The target is a tetratricopeptide repeat-containing protein from Megamonas.

Target sequence: MFSFLKNLFGTNNNENSDNENIKKTIDTESLEKEFIQLKEQLSTSNDNNIIEILNKLGEVCTNLNKIDDAISYYEQSLKKQPTLGKASTDLLKLYNIKRKEASLAKDDNLIQFYLEKIDNLMKLNKETMKKSITY

Starting nanobody (VHH), numbered sequentially along the chain: EVQLVESGGGLVQPGGSLTLSCAASGFTVSDHLMAWYRQAPGKKRELVAFIDLLGKKNYMDSVKGRFTISRDNAKNSVYLQMNSLRAEDTAVYYCAAYIRSPGPLSWGQGTLVTVSS

Backbone model:
């Protein structure tokens, strides 16, 4: 459904006006344009903003309901620089979405796969939190 | 403006118990990773426990089984229940929030816990 679009557009369970539908379509087109621009930036970037570009790609893919792509971009970001901010918290939410979908599908292997992902992220977060301290 | 205010510290005997509180304002605690850190005199500040957005809890080995982190979303607060306290638990305890990344942690001012007979 539109769970990820709630952050952009609110709930759209009933049609209240044509303007909400038109605005939603324009916002999706804008997000797809942004995705293309970010991919170009990623391919030409040599360093300084790669983490930020990956995080933005994760966010854009989340808003486009491309959950697997969003997971991949956030995983790449955290591999380059472990962090406890939005990338980590969004990835945790995305893993939990995939675990719930697997649970509804009664796919035991996939449930275990995403439980393991969540556990590994918590372990990564623990190590990152240990390193965040200045003496 | 983001604020974290710790309370509940004090003097306690070995084996005793204390509950620390962290009242947060300017953000919603359930949207972020929330942690307790501590700093003993002359030591570097160290992680004690954390709670994530899903409510999953994690503890350093030195406190596992004795300390419990929890969250009350209605009060926008995080707690640290400390049981079976030991002299080595003596420290200033800090509540921390990971609100923006990359970026600095948001800290409270700390609350002193002294474990002494």

All structures and binding effects described here are model predictions, and experiments might show otherwise.

## Candidate 1: position 53

The binder takes phenylalanine in place of Leu53, a CDR2 residue that rests against the target's helical Thr89 and Lys93. Owing to this mutation, the complex is predicted to weaken greatly, and the starting design remains the running best. The variant cannot be placed reliably on the target. A rigid aromatic ring may be too large for the patch of helix that accommodates leucine.

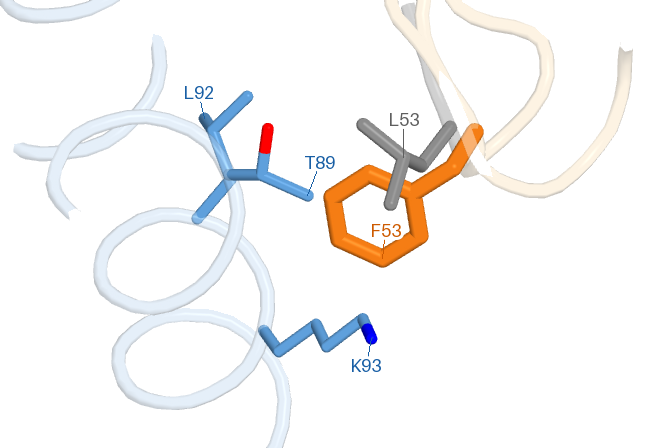
Phenylalanine (orange) in place of binder Leu53 (gray), with target residues Thr89, Leu92 and Lys93 in blue. Each close-up shows one of several predicted models, with close polar atoms joined by dashes; the discussion ignores those that don't recur across predictions.

## Candidate 2: position 57

This candidate has threonine in place of Lys57, a CDR2 residue that only grazes target Met122. Benchmarked against the running best, the variant ranks higher for predicted binding, and Thr57 is carried forward. Threonine's contact with Met122 is just as marginal, so the contacts do not explain the gain. A β-branched residue may steady the local strand, or losing a positive charge may help near a lysine-rich target surface.

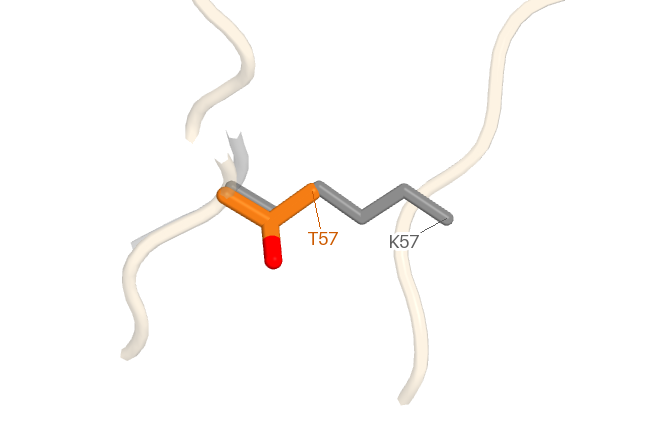
Threonine in place of binder Lys57, with no target residue near enough to be drawn.

## Candidate 3: position 100

In CDR3, phenylalanine stands in place of Arg100, which has no lasting contact with the target. In the predictions, the variant performs about on par with the running best, and the mutation is not kept. Phenylalanine also fails to engage the target. The neighbouring binder residue Ser101 gains packing against target Lys86 and a hydrogen bond to its backbone, without evident net benefit.

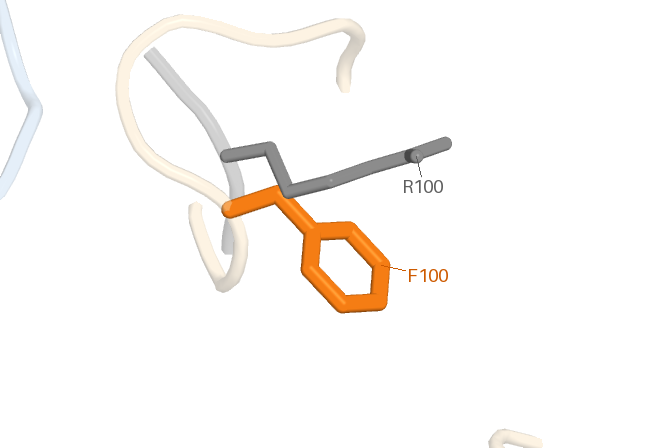
Phenylalanine in place of binder Arg100, with no target residue within drawing range.

## Candidate 4: position 101

The mutation is isoleucine in place of Ser101 in CDR3. In the running best, this serine lightly brushes the target loop formed by Thr83, Leu84 and Gly85. Assessed against the target, the variant shows a large loss in predicted affinity and is set aside. No dependable binding arrangement emerges. Serine's light contact need not mean there is spare room, and a branched hydrophobic group may crowd the loop.

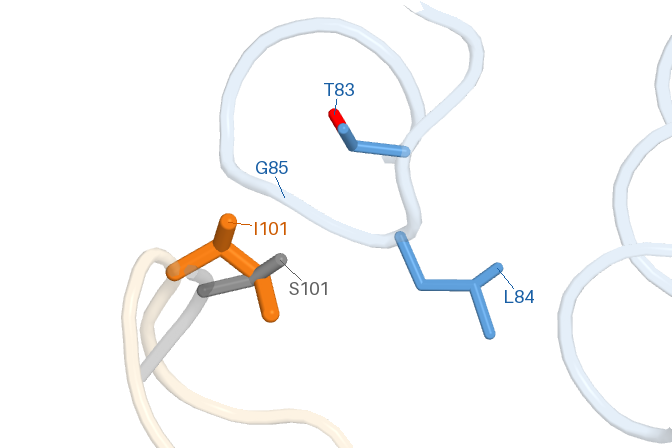
Isoleucine in place of binder Ser101, beside target Thr83, Leu84 and Gly85.

## Candidate 5: position 98

Here CDR3 carries isoleucine in place of Tyr98, which lies against the target's Leu84 and Met129. The variant's affinity is expected to sink below that of the running best, so tyrosine stays. Ile98 keeps the contact with Leu84 but loses Met129. The tyrosine ring probably spans the gap between the target's loop and helix in a way that a shorter aliphatic side chain cannot.

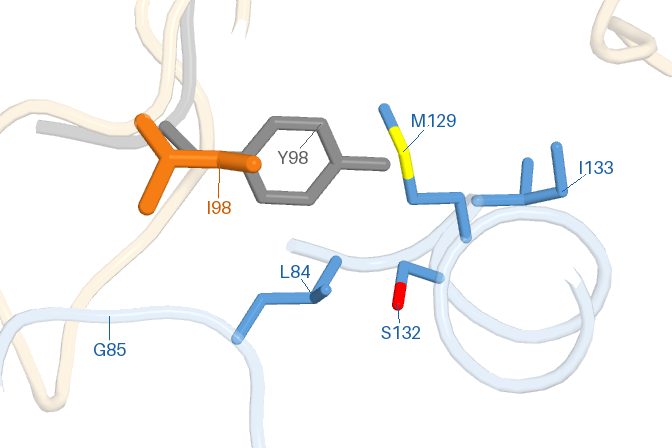
Isoleucine in place of binder Tyr98, with target Leu84, Gly85, Met129, Ser132 and Ile133.

## Candidate 6: position 101

The binder receives lysine in place of Ser101, at the edge of the target loop from Thr83 to Gly85. Predicted binding under this mutation is impaired, and the running best is unchanged. Lys101 lies against target Gly85, while target Met122 gains a contact with binder Asp52 and loses one with binder Asn58. Lysine may be flexible enough to fit beside the loop, though at the cost of a small shift that reaches CDR2.

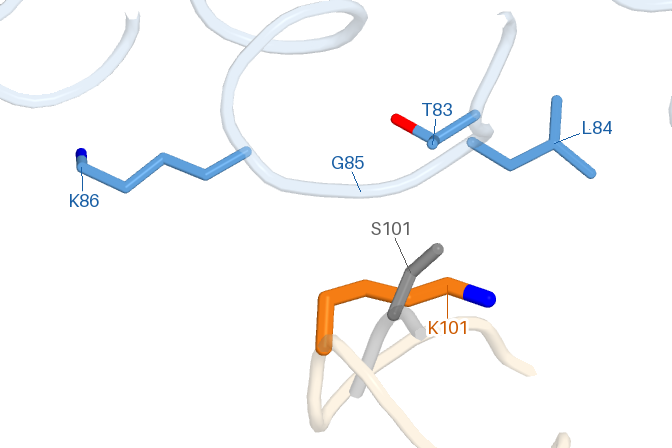
Lysine in place of binder Ser101, with target Thr83, Leu84, Gly85 and Lys86.

## Candidate 7: positions 98 and 101

Two CDR3 mutations come together: arginine in place of Tyr98 and aspartate in place of Ser101. The tyrosine contacts target Leu84 and Met129, and the serine skims the loop around Leu84. Owing to the pair, the modelled complex weakens sharply, and neither is retained. The binder's position becomes uncertain. Putting a charge against two hydrophobic side chains is plausibly costly, but the effects of the two mutations cannot be separated.

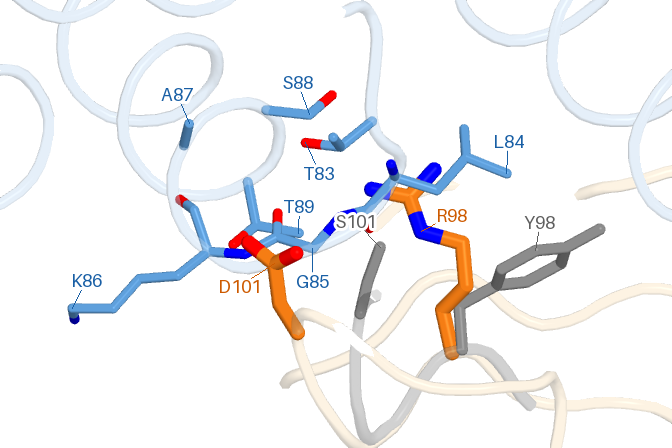
Arginine in place of binder Tyr98 and aspartate in place of Ser101, overlaid on the earlier design's pose, with target residues Thr83 through Thr89.

## Candidate 8: positions 50 and 59

CDR2 takes leucine in place of Phe50 and leucine in place of Tyr59. Phe50 covers Met122, Lys126 and Met129 along one face of a target helix, and the backbone of Tyr59 hydrogen-bonds to that same lysine. Benchmarked against the running best, the variant ranks far lower for predicted binding and is dropped. Its contacts cannot be assigned with confidence. Leucine could in principle keep a backbone hydrogen bond, which makes the lost Phe50 ring a reasonable suspect, although neither mutation is tested alone.

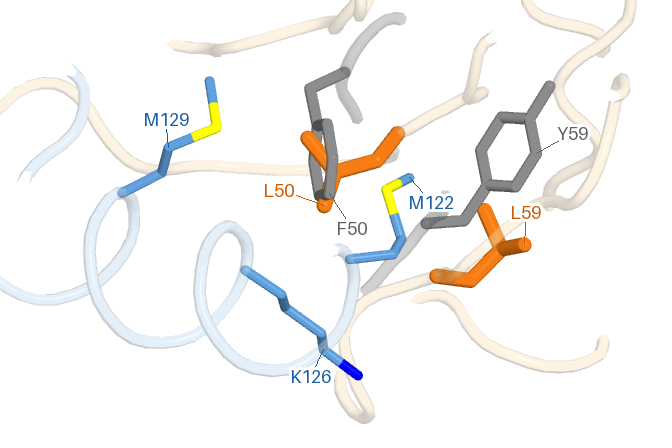
Leucine in place of each of binder Phe50 and Tyr59, with target Met122, Lys126 and Met129.

## Candidate 9: position 54

This candidate puts methionine in place of Leu54, a CDR2 residue seated against the target's helical Leu92 and Asn96. Against the target, the variant is predicted to perform much worse than the running best, and leucine is kept. The model finds no convincing placement for it. Both side chains are hydrophobic, which suggests that leucine's compact, branched shape matters here and that a longer, more flexible chain replaces it poorly.

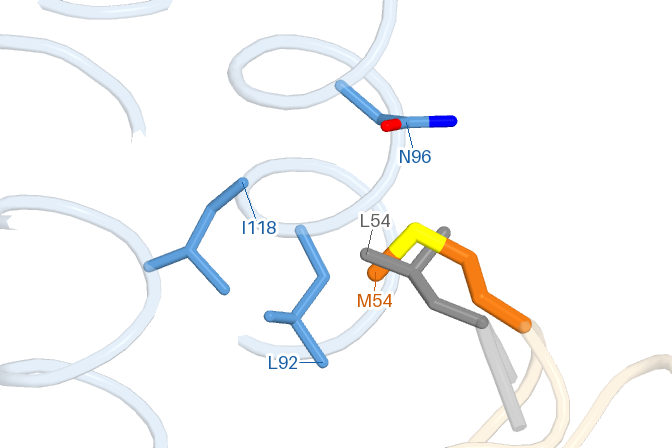
Methionine in place of binder Leu54, with target Leu92, Asn96 and Ile118.

## Candidate 10: position 101

CDR3 now has tyrosine in place of Ser101, whose contact with target Thr83, Leu84 and Gly85 is faint. Evaluated against the target, the variant shows a steep loss in computed affinity and is not taken forward. No well-defined complex results. With isoleucine and lysine also unfavorable, the simplest inference is that the space beside this loop suits a small residue, and that keeping a hydroxyl group does not offset the bulk of a ring.

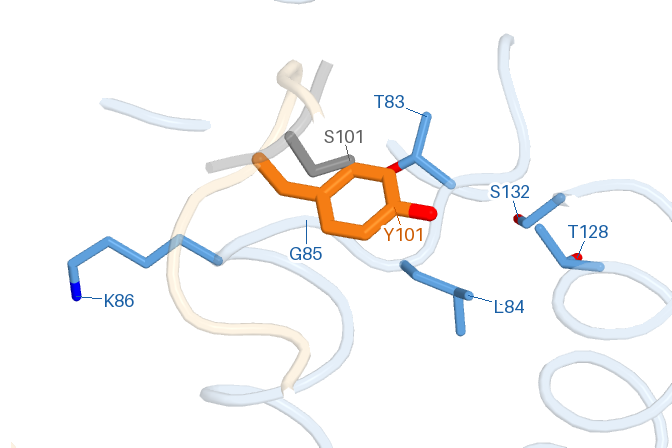
Tyrosine in place of binder Ser101, with target Thr83 through Lys86, Thr128 and Ser132.

## Candidate 11: position 98

The mutation is leucine in place of Tyr98, the CDR3 residue that bridges target Leu84 and Met129. The variant's predicted affinity falls far below that of the running best, which stands. Its bound orientation is unresolved. As with isoleucine, hydrophobicity alone appears insufficient without the reach and flat face of the ring, though the contacts do not show why leucine fares worse.

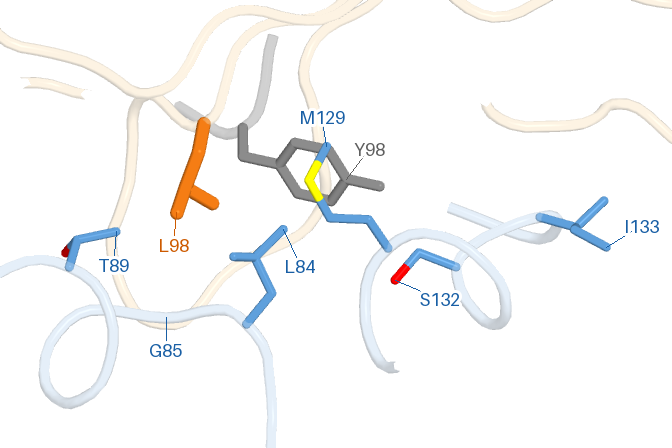
Leucine in place of binder Tyr98, with target residues including Leu84, Thr89, Met129 and Ile133.

## Candidate 12: positions 54 and 98

The binder carries glycine in place of Leu54 and aspartate in place of Tyr98. The CDR2 leucine touches target Leu92 and Asn96, and the CDR3 tyrosine touches target Leu84 and Met129. Modelled binding under these mutations is impaired, and both are discarded. The binder adopts a different pose, in which Gly54 has no stable contact and Asp98 meets target Phe35 and forms a salt bridge with target Lys39. Removing two packing side chains probably undermines the original arrangement, and the new charge pair does not appear to compensate.

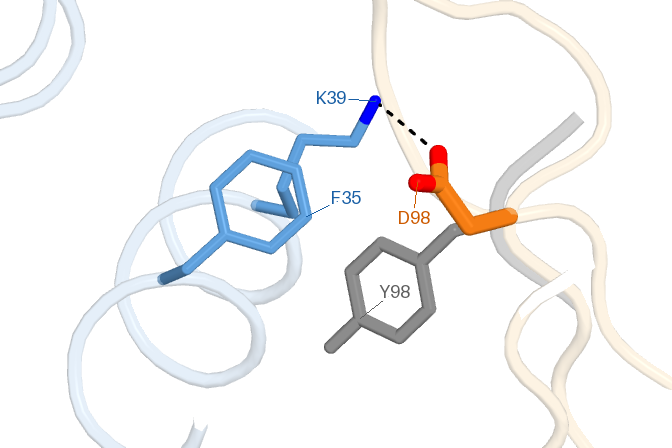
Aspartate in place of binder Tyr98, with the earlier binder overlaid on this variant's pose and target Phe35 and Lys39 drawn.

## Candidate 13: positions 53 and 54

Adjacent CDR2 residues change, with aspartate in place of Leu53 and valine in place of Leu54. Between them, the leucines cover target Thr89, Leu92, Lys93 and Asn96. Owing to these mutations, the complex is expected to weaken severely, so both leucines remain. No trustworthy pose is obtained. Although aspartate might seem a natural partner for target Lys93, shortening both side chains probably sacrifices more nonpolar packing than a charge pair could repay. The share due to each mutation is unknown.

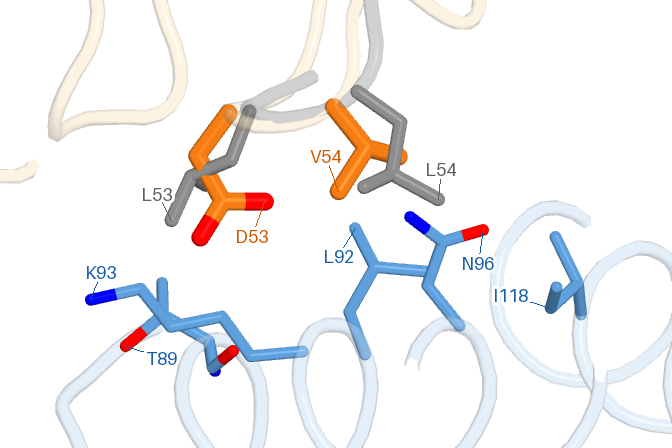
Aspartate in place of binder Leu53 and valine in place of Leu54, overlaid on the earlier design's pose, with target Thr89, Leu92, Lys93, Asn96 and Ile118.

## Candidate 14: position 58

This candidate has phenylalanine in place of Asn58, a CDR2 residue that sits against target Met122 and Lys126 and hydrogen-bonds to the lysine. Benchmarked against the running best, it ranks much lower for computed binding, and asparagine is retained. The variant's placement is too uncertain to describe. A phenylalanine side chain cannot accept the hydrogen bond as an amide can, and its bulk may also push the target helix away.

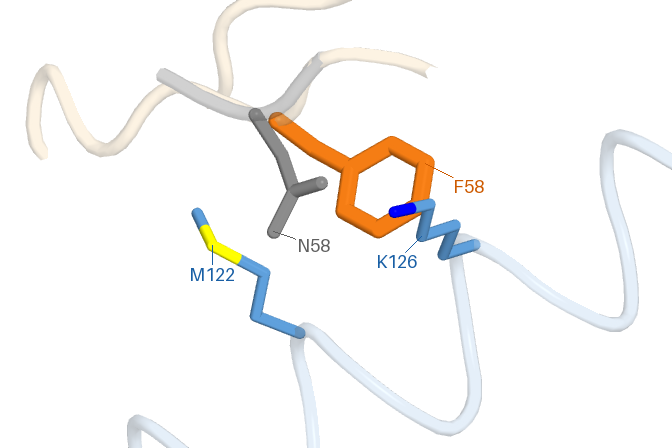
Phenylalanine in place of binder Asn58, overlaid on the earlier design's pose, with target Met122 and Lys126.

## Candidate 15: position 98

Aspartate in place of Tyr98 now appears alone, at the CDR3 position facing target Leu84 and Met129. Against the target, the variant is predicted to perform far worse than the running best and is not kept. The model settles on no clear binding mode. A short, charged side chain is probably costly to bury against this hydrophobic pair. The milder loss in candidate 12 involves a different pose, so it is no evidence that the original site accepts aspartate.

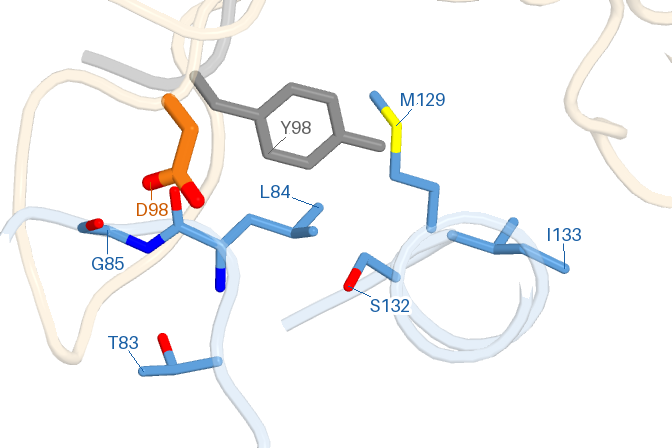
Aspartate in place of binder Tyr98, with target residues including Thr83, Leu84, Met129 and Ile133.

## Candidate 16: position 52

CDR2 takes asparagine in place of Asp52, which lies against target Leu92. Assessed against the target, the variant shows a large gain in predicted affinity and becomes the running best, carrying Asn52 together with Thr57. Asparagine contacts the same leucine, so no new contact accounts for the gain. The two side chains are nearly identical in shape, and the likely difference is that a neutral amide is easier than a carboxylate to remove from water beside a hydrophobic residue.

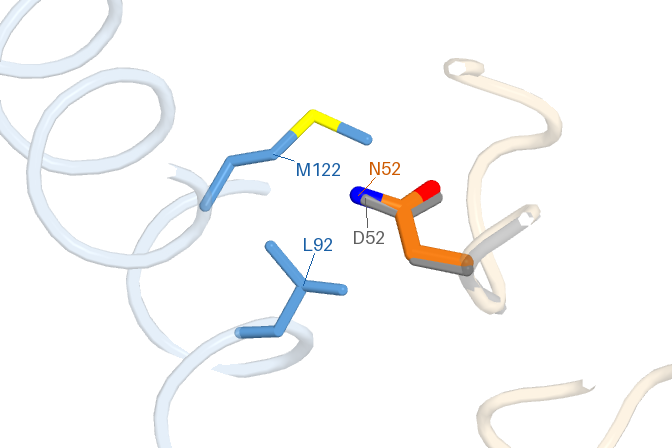
Asparagine in place of binder Asp52, with target Leu92 and Met122.

## Candidate 17: positions 56 and 100

The mutations are arginine in place of Lys56 in CDR2 and phenylalanine in place of Arg100 in CDR3. The lysine leans on target Met122, while Arg100 has no persistent partner on the target. The variant's affinity is expected to stay roughly level with the running best, and the pair is not adopted. Arg56 reaches target Ile118 as well as Met122, and Phe100 again makes no lasting contact. The added packing seems to count for little in this combination.

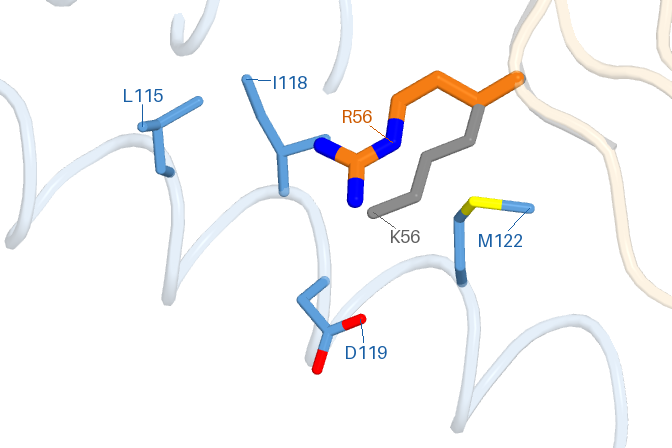
Arginine in place of binder Lys56, with target Leu115, Ile118, Asp119 and Met122.

## Candidate 18: positions 56 and 105

Here arginine in place of Lys56 is paired with proline in place of Leu105. The CDR2 lysine contacts target Met122, and the CDR3 leucine only just reaches target Ser132. Predicted binding under these mutations is improved, and both enter the running best. Arg56 lies along target Ile118 and Met122 and now forms a salt bridge with target Asp119, while Pro105 has no sustained target contact. The salt bridge may help, and proline may stiffen CDR3. Neither mutation can take sole credit, since neither is tested alone and the same arginine accompanies no gain in candidate 17.

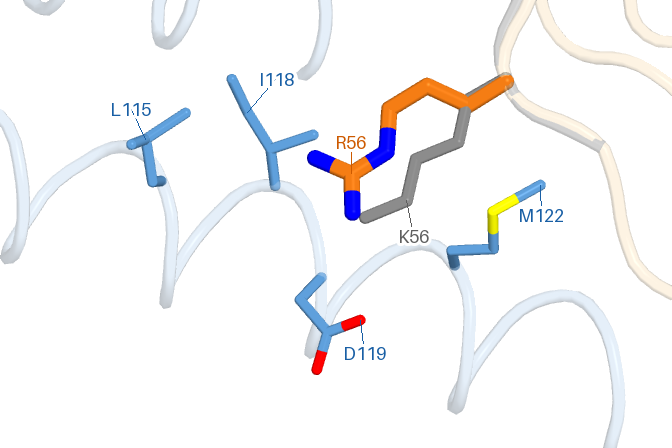
Arginine in place of binder Lys56, shown beside target Leu115, Ile118, Asp119 and Met122.

## The final design and the target's preferences

Candidate 18 is the best design overall. It ranks far above the start for predicted binding, and its interface is modelled with confidence. It carries asparagine in place of Asp52, arginine in place of Lys56, threonine in place of Lys57 and proline in place of Leu105.

Final sequence: EVQLVESGGGLVQPGGSLTLSCAASGFTVSDHLMAWYRQAPGKKRELVAFINLLGRTNYMDSVKGRFTISRDNAKNSVYLQMNSLRAEDTAVYYCAAYIRSPGPPSWGQGTLVTVSS

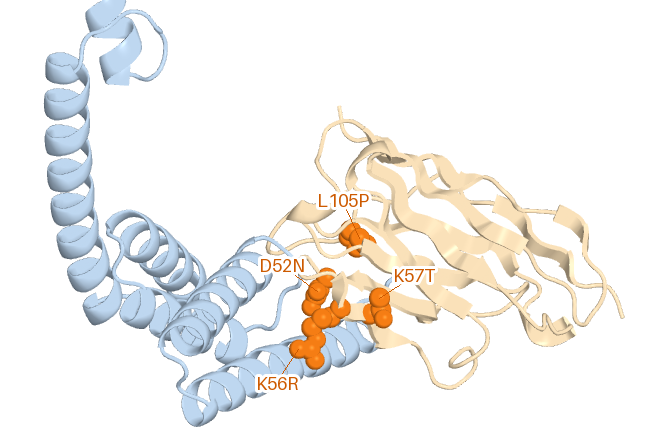
The whole final complex, with the target in pale blue, the binder in pale orange and the side chains that differ from the start as orange spheres.

The predictions favor a binder that covers the target's hydrophobic helical surface with closely fitted side chains, mostly from CDR2. Leucines at binder positions 53 and 54 suit the helix bearing Thr89, Leu92, Lys93 and Asn96. Binder Phe50 lies along the target helix from Met122 to Met129, and binder Tyr98 links that helix to the loop at Leu84, outperforming every replacement tried. The binder's Leu33 and Leu47 also contact target Met129, but their tolerance of change is untested.

Around this core, the predictions favor a neutral amide at binder position 52 beside target Leu92, an asparagine at 58 to hydrogen-bond with target Lys126, and a small serine at 101 against the target loop. Threonine is preferred to lysine at binder position 57, and arginine at 56, within reach of target Asp119, is favored in combination with proline at 105. Binder position 100 accepts either arginine or phenylalanine.

The changes to avoid in the binder, according to the predictions, are a negative charge at 52, an aliphatic or charged residue at 98, added bulk at 53, 58 or 101, and replacement of the aromatic pair at 50 and 59 with leucines. Even an apparently conservative exchange, such as methionine at 54, is strongly disfavored, which suggests that this surface selects for side-chain shape as well as hydrophobicity.